Student: The target is a DUF2783 domain-containing protein from Pseudomonadota: MSHLNRSPNIPDPDGFYEALIQAQRDLSDAQADAFLAKLVLILANHVGDRAVLTEARELARRNTLENPPQ

The starting nanobody, numbered sequentially, is: QVQLVESGGGLVQTGGSLRLSCAASGRTSSIYFVGWFRQAPGKEREFVSSIRLSGGITFYANSVKGRFTISRDNAKNTVYLQMNSLKAEDTAVYYCAASLRRLGRVFRPSGYDYWGQGTQVTVSS

Co-folded model of the target and the binder:
């Protein structure tokens, strides 16, 4: 039975974070939205496990509703 | 609520230096990024620099790399912009901005939730 890994799992996580932000340089708001949406689908395909993906989607939705953006 | 107050602007000659400060107050523990934007007359507000308060990850506009340095003092809730080798094109009102978003639009004004009143920087020959 597959479960979402919620522990740290990315080597050099600040390096990954910085690269993700830098990739959005010179993108409009609409382009940045499209970029992130495409990235989600690309990564989800790589994960390839419906149970894990469902858990991730539900966690992200719950956290968003509990901490609404300003 | 977060309040931001800029200081350190002024008149300086080409090649000179200034240090801007951005003092944050209110719910400062919620801030992820503090950035600097600038606006010259008749132009849109443009990104200058930003720092993630956790870990100190920094970002710069290409036009200021090597000349400007952003830093933070988390104990004082203050972010600094050291501006060296100033040029006439650096003349603008400089705004401090804070983002409460963990993965925000660092390079765009739309990514920032709170803004200061601005401080004028004028670079003359």
């Amino acid at each position: 039975m597959s479960h979402l890994n919620r522990s740290p799992n990315i080597p050099d996580p600040d390096g990954f974070y910085e690269a993700l932000i830098q990739a959005q340089r010179d993108l409009s708001d609409a382009q940045a939205d499209a970029f992130l949406a495409k990235l989600v689908l690309i990564l989800a395909n790589h994960v390839g496990d419906r149970a894990v993906l469902t858990e991730a989607r539900e966690l992200a939705r719950r956290n968003t509703l509990e901490n609404p953006p300003q | 609520q977060v309040q931001l107050v800029e200081s350190g602007g002024g008149l300086v000659q080409t090649g000179g230096s200034l240090r801007l400060s951005c003092a944050a107050s209110g719910r400062t523990s919620s801030i992820y990024f503090v950035g600097w934007f600038r606006q010259a007359p008749g132009k849109e507000r443009e990104f200058v620099s930003s720092i993630r308060l956790s870990g100190g990850i920094t970002f710069y506009a290409n036009s200021v790399k090597g000349r400007f340095t952003i830093s933070r003092d988390n104990a004082k809730n203050t972010v600094y912009l050291q501006m060296n080798s100033l040029k006439a094109e650096d003349t603008a009102v400089y705004y401090c901005a804070a983002s409460l978003r963990r993965l925000g639009r660092v390079f765009r004004p739309s990514g920032y939730d709170y803004w200061g009143q601005g401080t004028q920087v004028t670079v003359s020959s």

Tutor: All structures and outcomes here are computed predictions, not measurements.

Student: Would the first trial, I57G, be predicted to mature affinity?

Tutor: No, it erodes predicted affinity. Ile57 in CDR2 packs against the target's Asp14 and Glu18. Glycine has no side chain to cover that surface, which probably explains the loss.

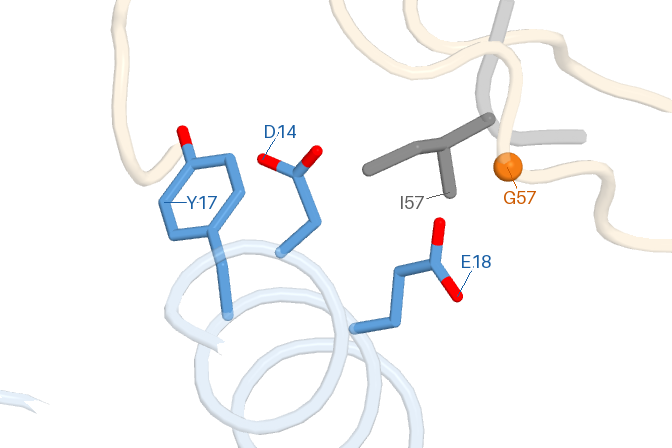
I57G near target Asp14, Tyr17 and Glu18, with the old side chain gray, the new orange and target residues blue. The close-ups each come from a single predicted structure, whose polar contacts are dashed; the text follows the consensus of the predictions, so the two can differ.

Student: Relative to the reference, still the starting design, should R52K+I57F+V106I+F107Y raise or lower binding?

Tutor: Most likely lower it greatly. No reliable complex emerges, so the contacts cannot tell us which substitution is responsible.

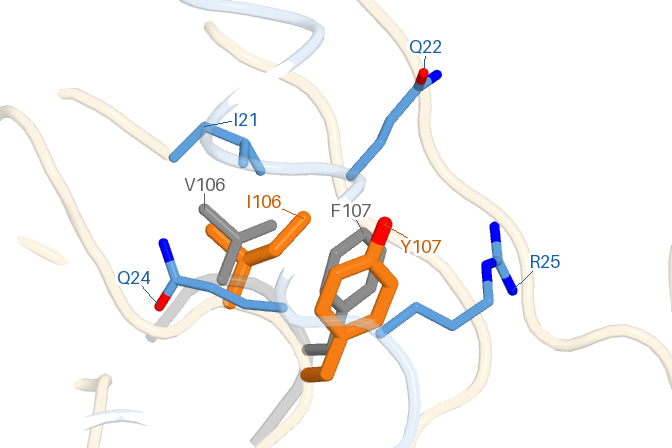
F107Y and V106I near target Ile21, Gln22, Gln24 and Arg25.

Student: Does R52S cost us any binding?

Tutor: Yes, predicted binding drops. Arg52 in CDR2 forms a salt bridge with the target's Asp14 and lies against its Tyr17. The short serine keeps neither contact, so either could matter.

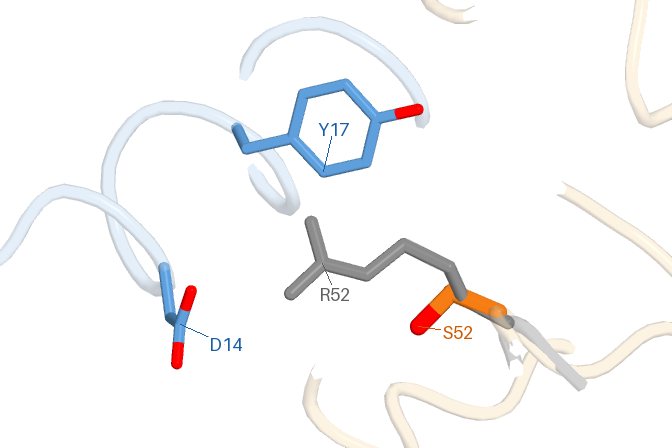
R52S near target Asp14 and Tyr17.

Student: Does R52V+S99L+R102E+V106I weaken binding?

Tutor: Yes, severely in the prediction. Val52 only grazes the target's Tyr17 and loses the salt bridge. In CDR3, Glu102 keeps the hydrogen bond to Tyr17, which uses the binder's backbone, but brings negative charge toward an acidic target. No single substitution can be blamed.

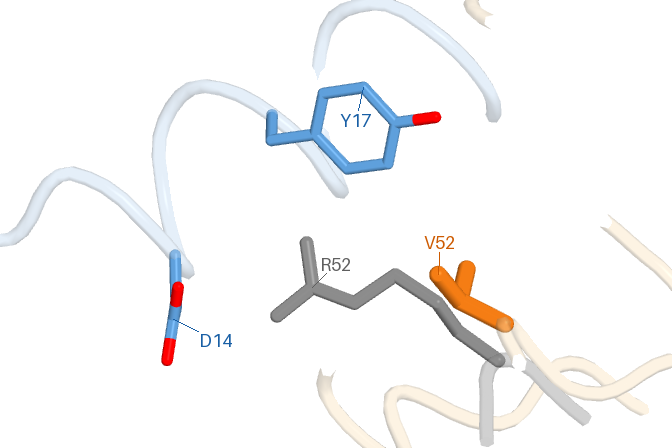
R52V near target Asp14 and Tyr17.

Student: Would the V106I variant bind less well than the reference?

Tutor: Yes, it is expected to. Both side chains pack on the target's Ile21, but the binder's Arg108 loses contact with target Ser28. Perhaps the extra carbon nudges CDR3 out of a snug fit.

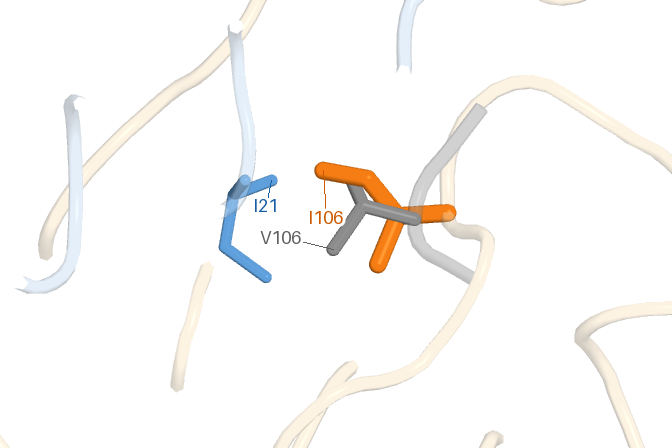
V106I near target Ile21.

Student: Would R108Y count as affinity-maturing?

Tutor: No, predicted affinity falls. Arg108 in CDR3 packs on the target's Ser28 and Asp29 and forms a salt bridge with Asp29. Neutral tyrosine instead hydrogen-bonds to the backbone of target Asp26, apparently a poor trade.

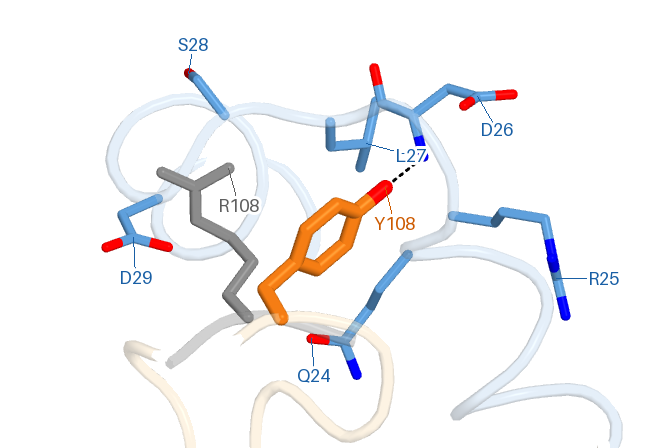
R108Y near target residues Gln24 through Asp29.

Student: Should L100P+F107L+R108K+S110G raise or lower binding?

Tutor: Lower it, most likely. Leu107 packs on the target's Ile21, Gln22 and Arg25 but, unlike phenylalanine, misses Gln24. Lys108 turns to the backbone of target Leu27, and Gly110 lacks serine's hydrogen bond to target Asp29. That aspartate thus loses two partners, a plausible contributor.

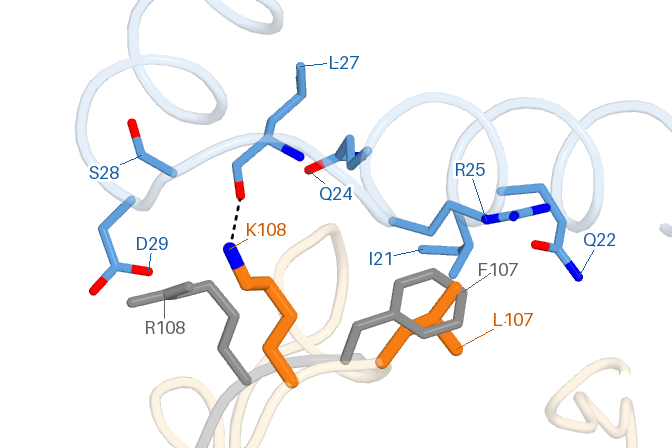
F107L and R108K near target Ile21, Gln22, Gln24, Arg25 and Leu27 through Asp29.

Student: Does I57G+T58Q+R102L+F107Y cost us anything?

Tutor: Yes, some modelled binding is lost. Gly57 again abandons the target's Asp14 and Glu18, and Tyr107 misses its Gln24, while Leu102 keeps the backbone hydrogen bond. I57G is unfavorable alone and may suffice to explain this.

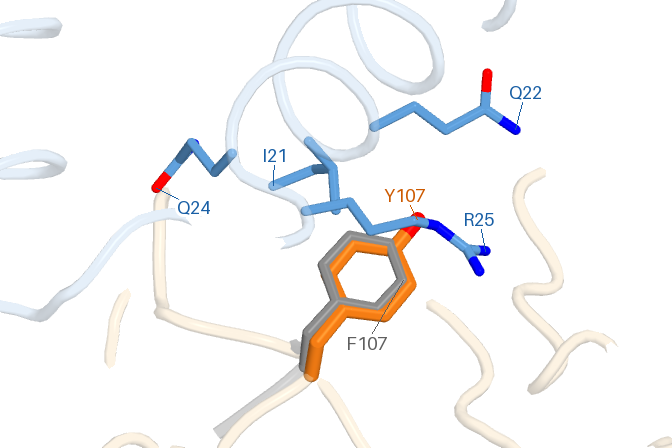
F107Y near target Ile21, Gln22, Gln24 and Arg25.

Student: Does R52S+R102K+F107Y+D113S weaken binding?

Tutor: Yes, according to the prediction. Tyr107 retains all of phenylalanine's contacts this time, and positions 102 and 113 interact as before. Suspicion falls on Ser52, again detached from the target's Asp14 and Tyr17.

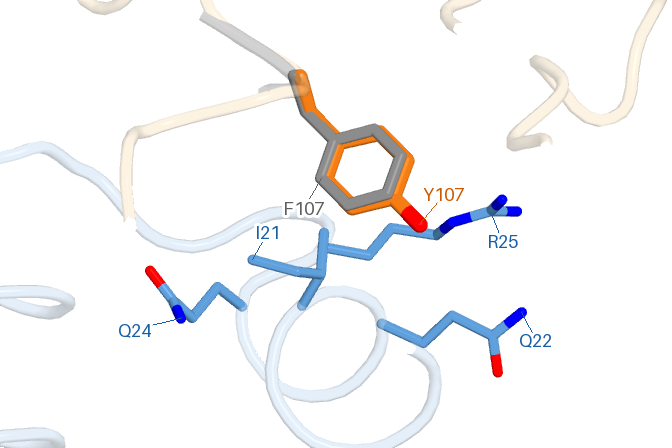
F107Y near target Ile21, Gln22, Gln24 and Arg25.

Student: Would Y32S+R102L+V106I+F107Y bind less well than the reference?

Tutor: Yes, less well in the model. Position 32 in CDR1 has no lasting contact either way. Tyr107 misses the target's Gln24, and the binder's Arg52 loses its salt bridge. V106I, unfavorable alone, may contribute.

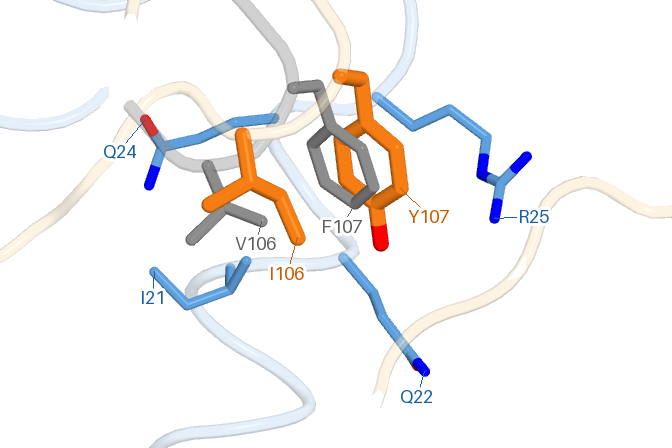
F107Y and V106I near target Ile21, Gln22, Gln24 and Arg25.

Student: Would R105K mature affinity?

Tutor: No, predicted affinity stays about flat. Arg105 in CDR3 pairs with the target's Asp29 and Asp33 and packs on its Ala32. Lysine keeps Asp33 and Ala32, suggesting that this position's link to Asp29 is dispensable.

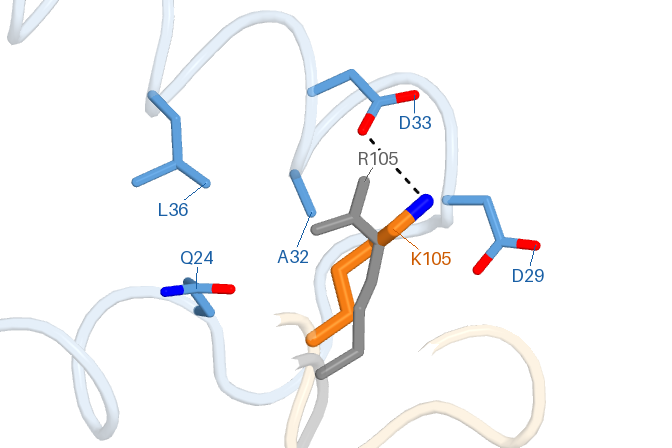
R105K near target Gln24, Asp29, Ala32, Asp33 and Leu36.

Student: Should R52K+R102T+R105G+S110Y raise or lower binding?

Tutor: Lower it sharply, most likely, and no trustworthy binding arrangement is found. Gly105 cannot form salt bridges, and Tyr110 puts a bulky ring where serine meets the target's Asp29, but these explanations are conjecture.

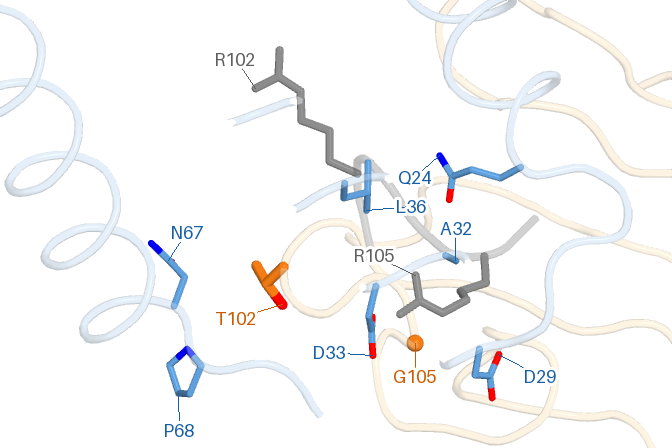
R105G and R102T, overlaid on the reference pose, near target Gln24, Asp29, Ala32, Asp33, Leu36, Asn67 and Pro68.

Student: Does R52V alone cost us binding?

Tutor: No, predicted binding holds. Valine gives up the salt bridge to the target's Asp14 but still packs on its Tyr17. Since serine loses both and fares worse, packing seems to matter more than charge here. The earlier large loss involving R52V therefore seems to require its companions.

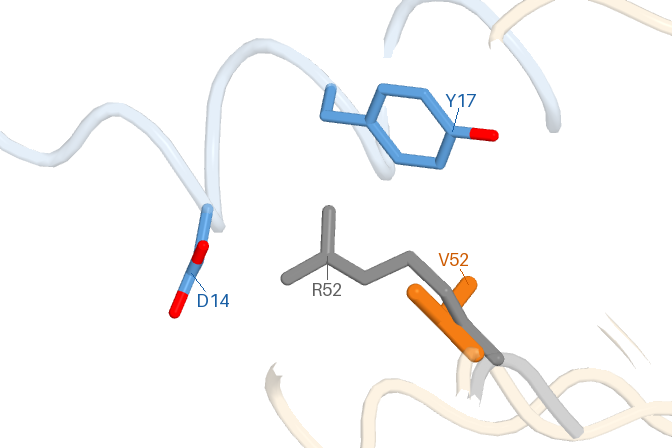
R52V near target Asp14 and Tyr17.

Student: Does R108D weaken binding?

Tutor: Yes, by a large predicted margin. Asp108 makes no lasting contact, and the binder's Arg105 loses its salt bridge to target Asp33. Repulsion from the target's Asp29 could explain why aspartate fares worse than neutral tyrosine.

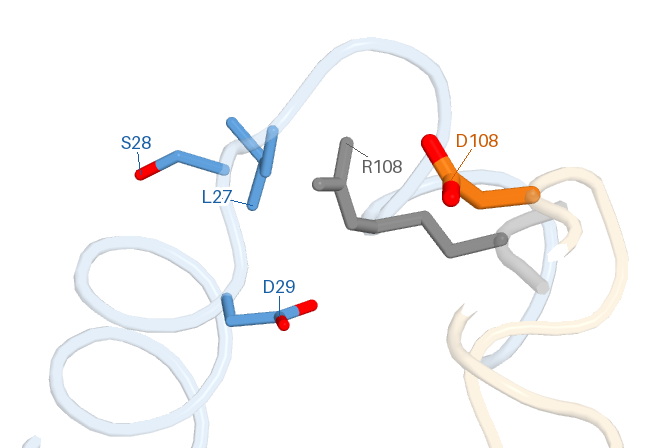
R108D near target Leu27, Ser28 and Asp29.

Student: Would the F33V variant bind less well than the reference?

Tutor: No, it is predicted to bind better and becomes the reference. Phe33 in CDR1 packs on the target's Tyr17, whereas valine scarcely reaches it. The binder's Ile57 and Phe59 now pack on that ring, though Arg102 loses its hydrogen bond to it. Removing bulk may let Tyr17 settle against CDR2.

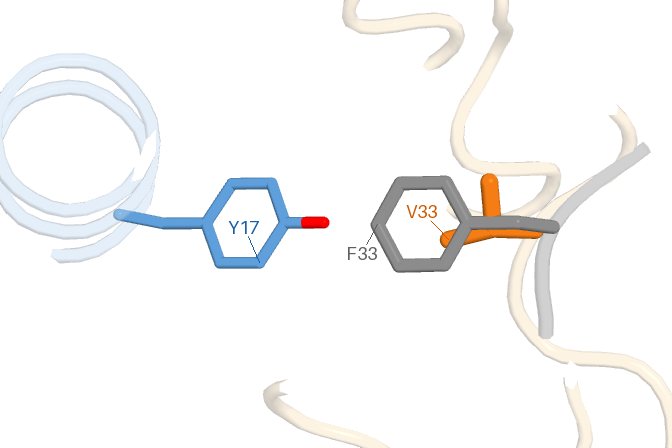
F33V near target Tyr17.

Student: Would I57S+R102S+R105H+F107W be affinity-maturing?

Tutor: Yes, predicted affinity improves, and all four join F33V in the new reference. Ser57 leaves the target's Asp14 but keeps Tyr17 and Glu18, adding a hydrogen bond to Glu18 that neither isoleucine nor glycine side chains could offer. Ser102, like the arginine, only brushes target Tyr17.

His105 trades salt bridges for hydrogen bonds to the target backbone at Gln24 and Leu27. Trp107 keeps phenylalanine's packing and hydrogen-bonds to the backbone of target Ile21, presumably through its ring NH. Credit cannot be divided among them.

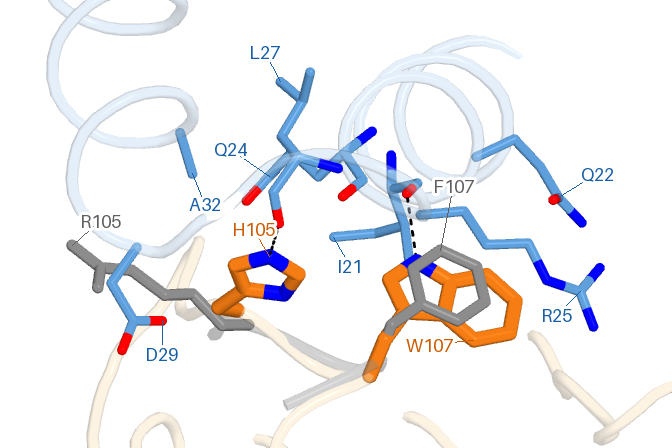
R105H and F107W near target Ile21, Gln22, Gln24, Arg25, Leu27, Asp29 and Ala32.

Student: Relative to this reference, should S30T+F59Y+L103D+R108Y raise or lower binding?

Tutor: Most likely lower it greatly, with no dependable complex to inspect. Asp103 puts charge where leucine packs on the target's Tyr17 and Leu20, and R108Y is unfavorable in the starting design. Both are suspects, neither proven.

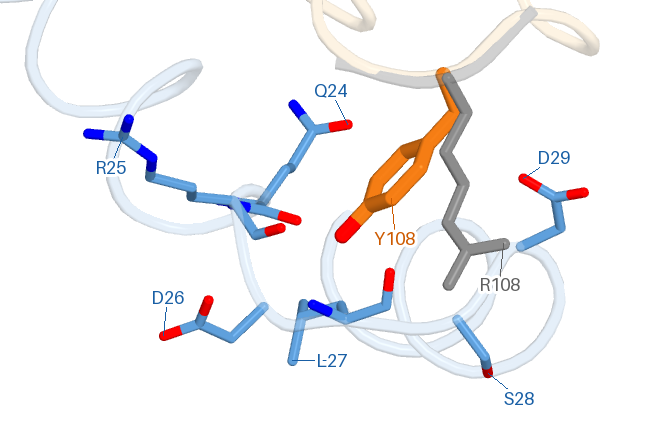
R108Y, overlaid on the reference pose, near target residues Gln24 through Asp29.

Student: Does V33H+S57Q+V106A+Y114N cost us binding?

Tutor: Yes, a great deal in the prediction. Gln57 leaves the target's Tyr17 and Glu18 for Asp14, and the smaller Ala106 hardly reaches its Ile21. The binder's His105 also loses its hydrogen bond to target Gln24. These losses may add up.

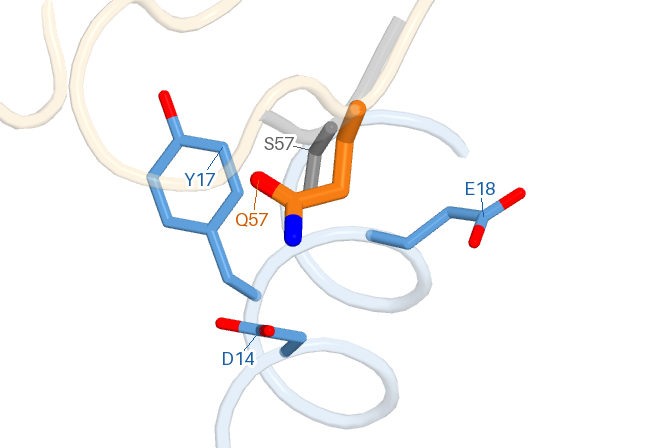
S57Q near target Asp14, Tyr17 and Glu18.

Student: Which design is best overall?

Tutor: The one with F33V+I57S+R102S+R105H+F107W, which has a confidently modelled interface and is predicted to bind far better than the start: QVQLVESGGGLVQTGGSLRLSCAASGRTSSIYVVGWFRQAPGKEREFVSSIRLSGGSTFYANSVKGRFTISRDNAKNTVYLQMNSLKAEDTAVYYCAASLRSLGHVWRPSGYDYWGQGTQVTVSS

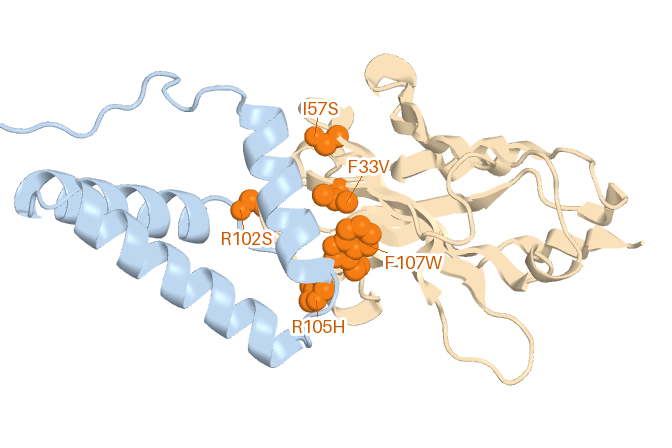
The final complex, with the target pale blue, the binder pale orange and side chains differing from the start as orange spheres.

Student: What does this target want from a binder?

Tutor: The predictions favor close packing along its helical face around Tyr17, Leu20 and Ile21. The binder supplies this through Phe59, Leu103, Val106, Trp107 and a side chain at 52 that reaches Tyr17, with valine preferred to phenylalanine at 33.

They also favor well-placed hydrogen bonds: Ser57 to target Glu18, and His105 and Trp107 to the target backbone, though these are supported only as a group. The target's Asp29 is met by the binder's Arg108 and Ser110.

The predictions argue against glycine at binder position 57, serine at 52, isoleucine at 106, and tyrosine or especially aspartate at 108. Salt bridges from 52 and 105 appear negotiable when other contacts hold the surface.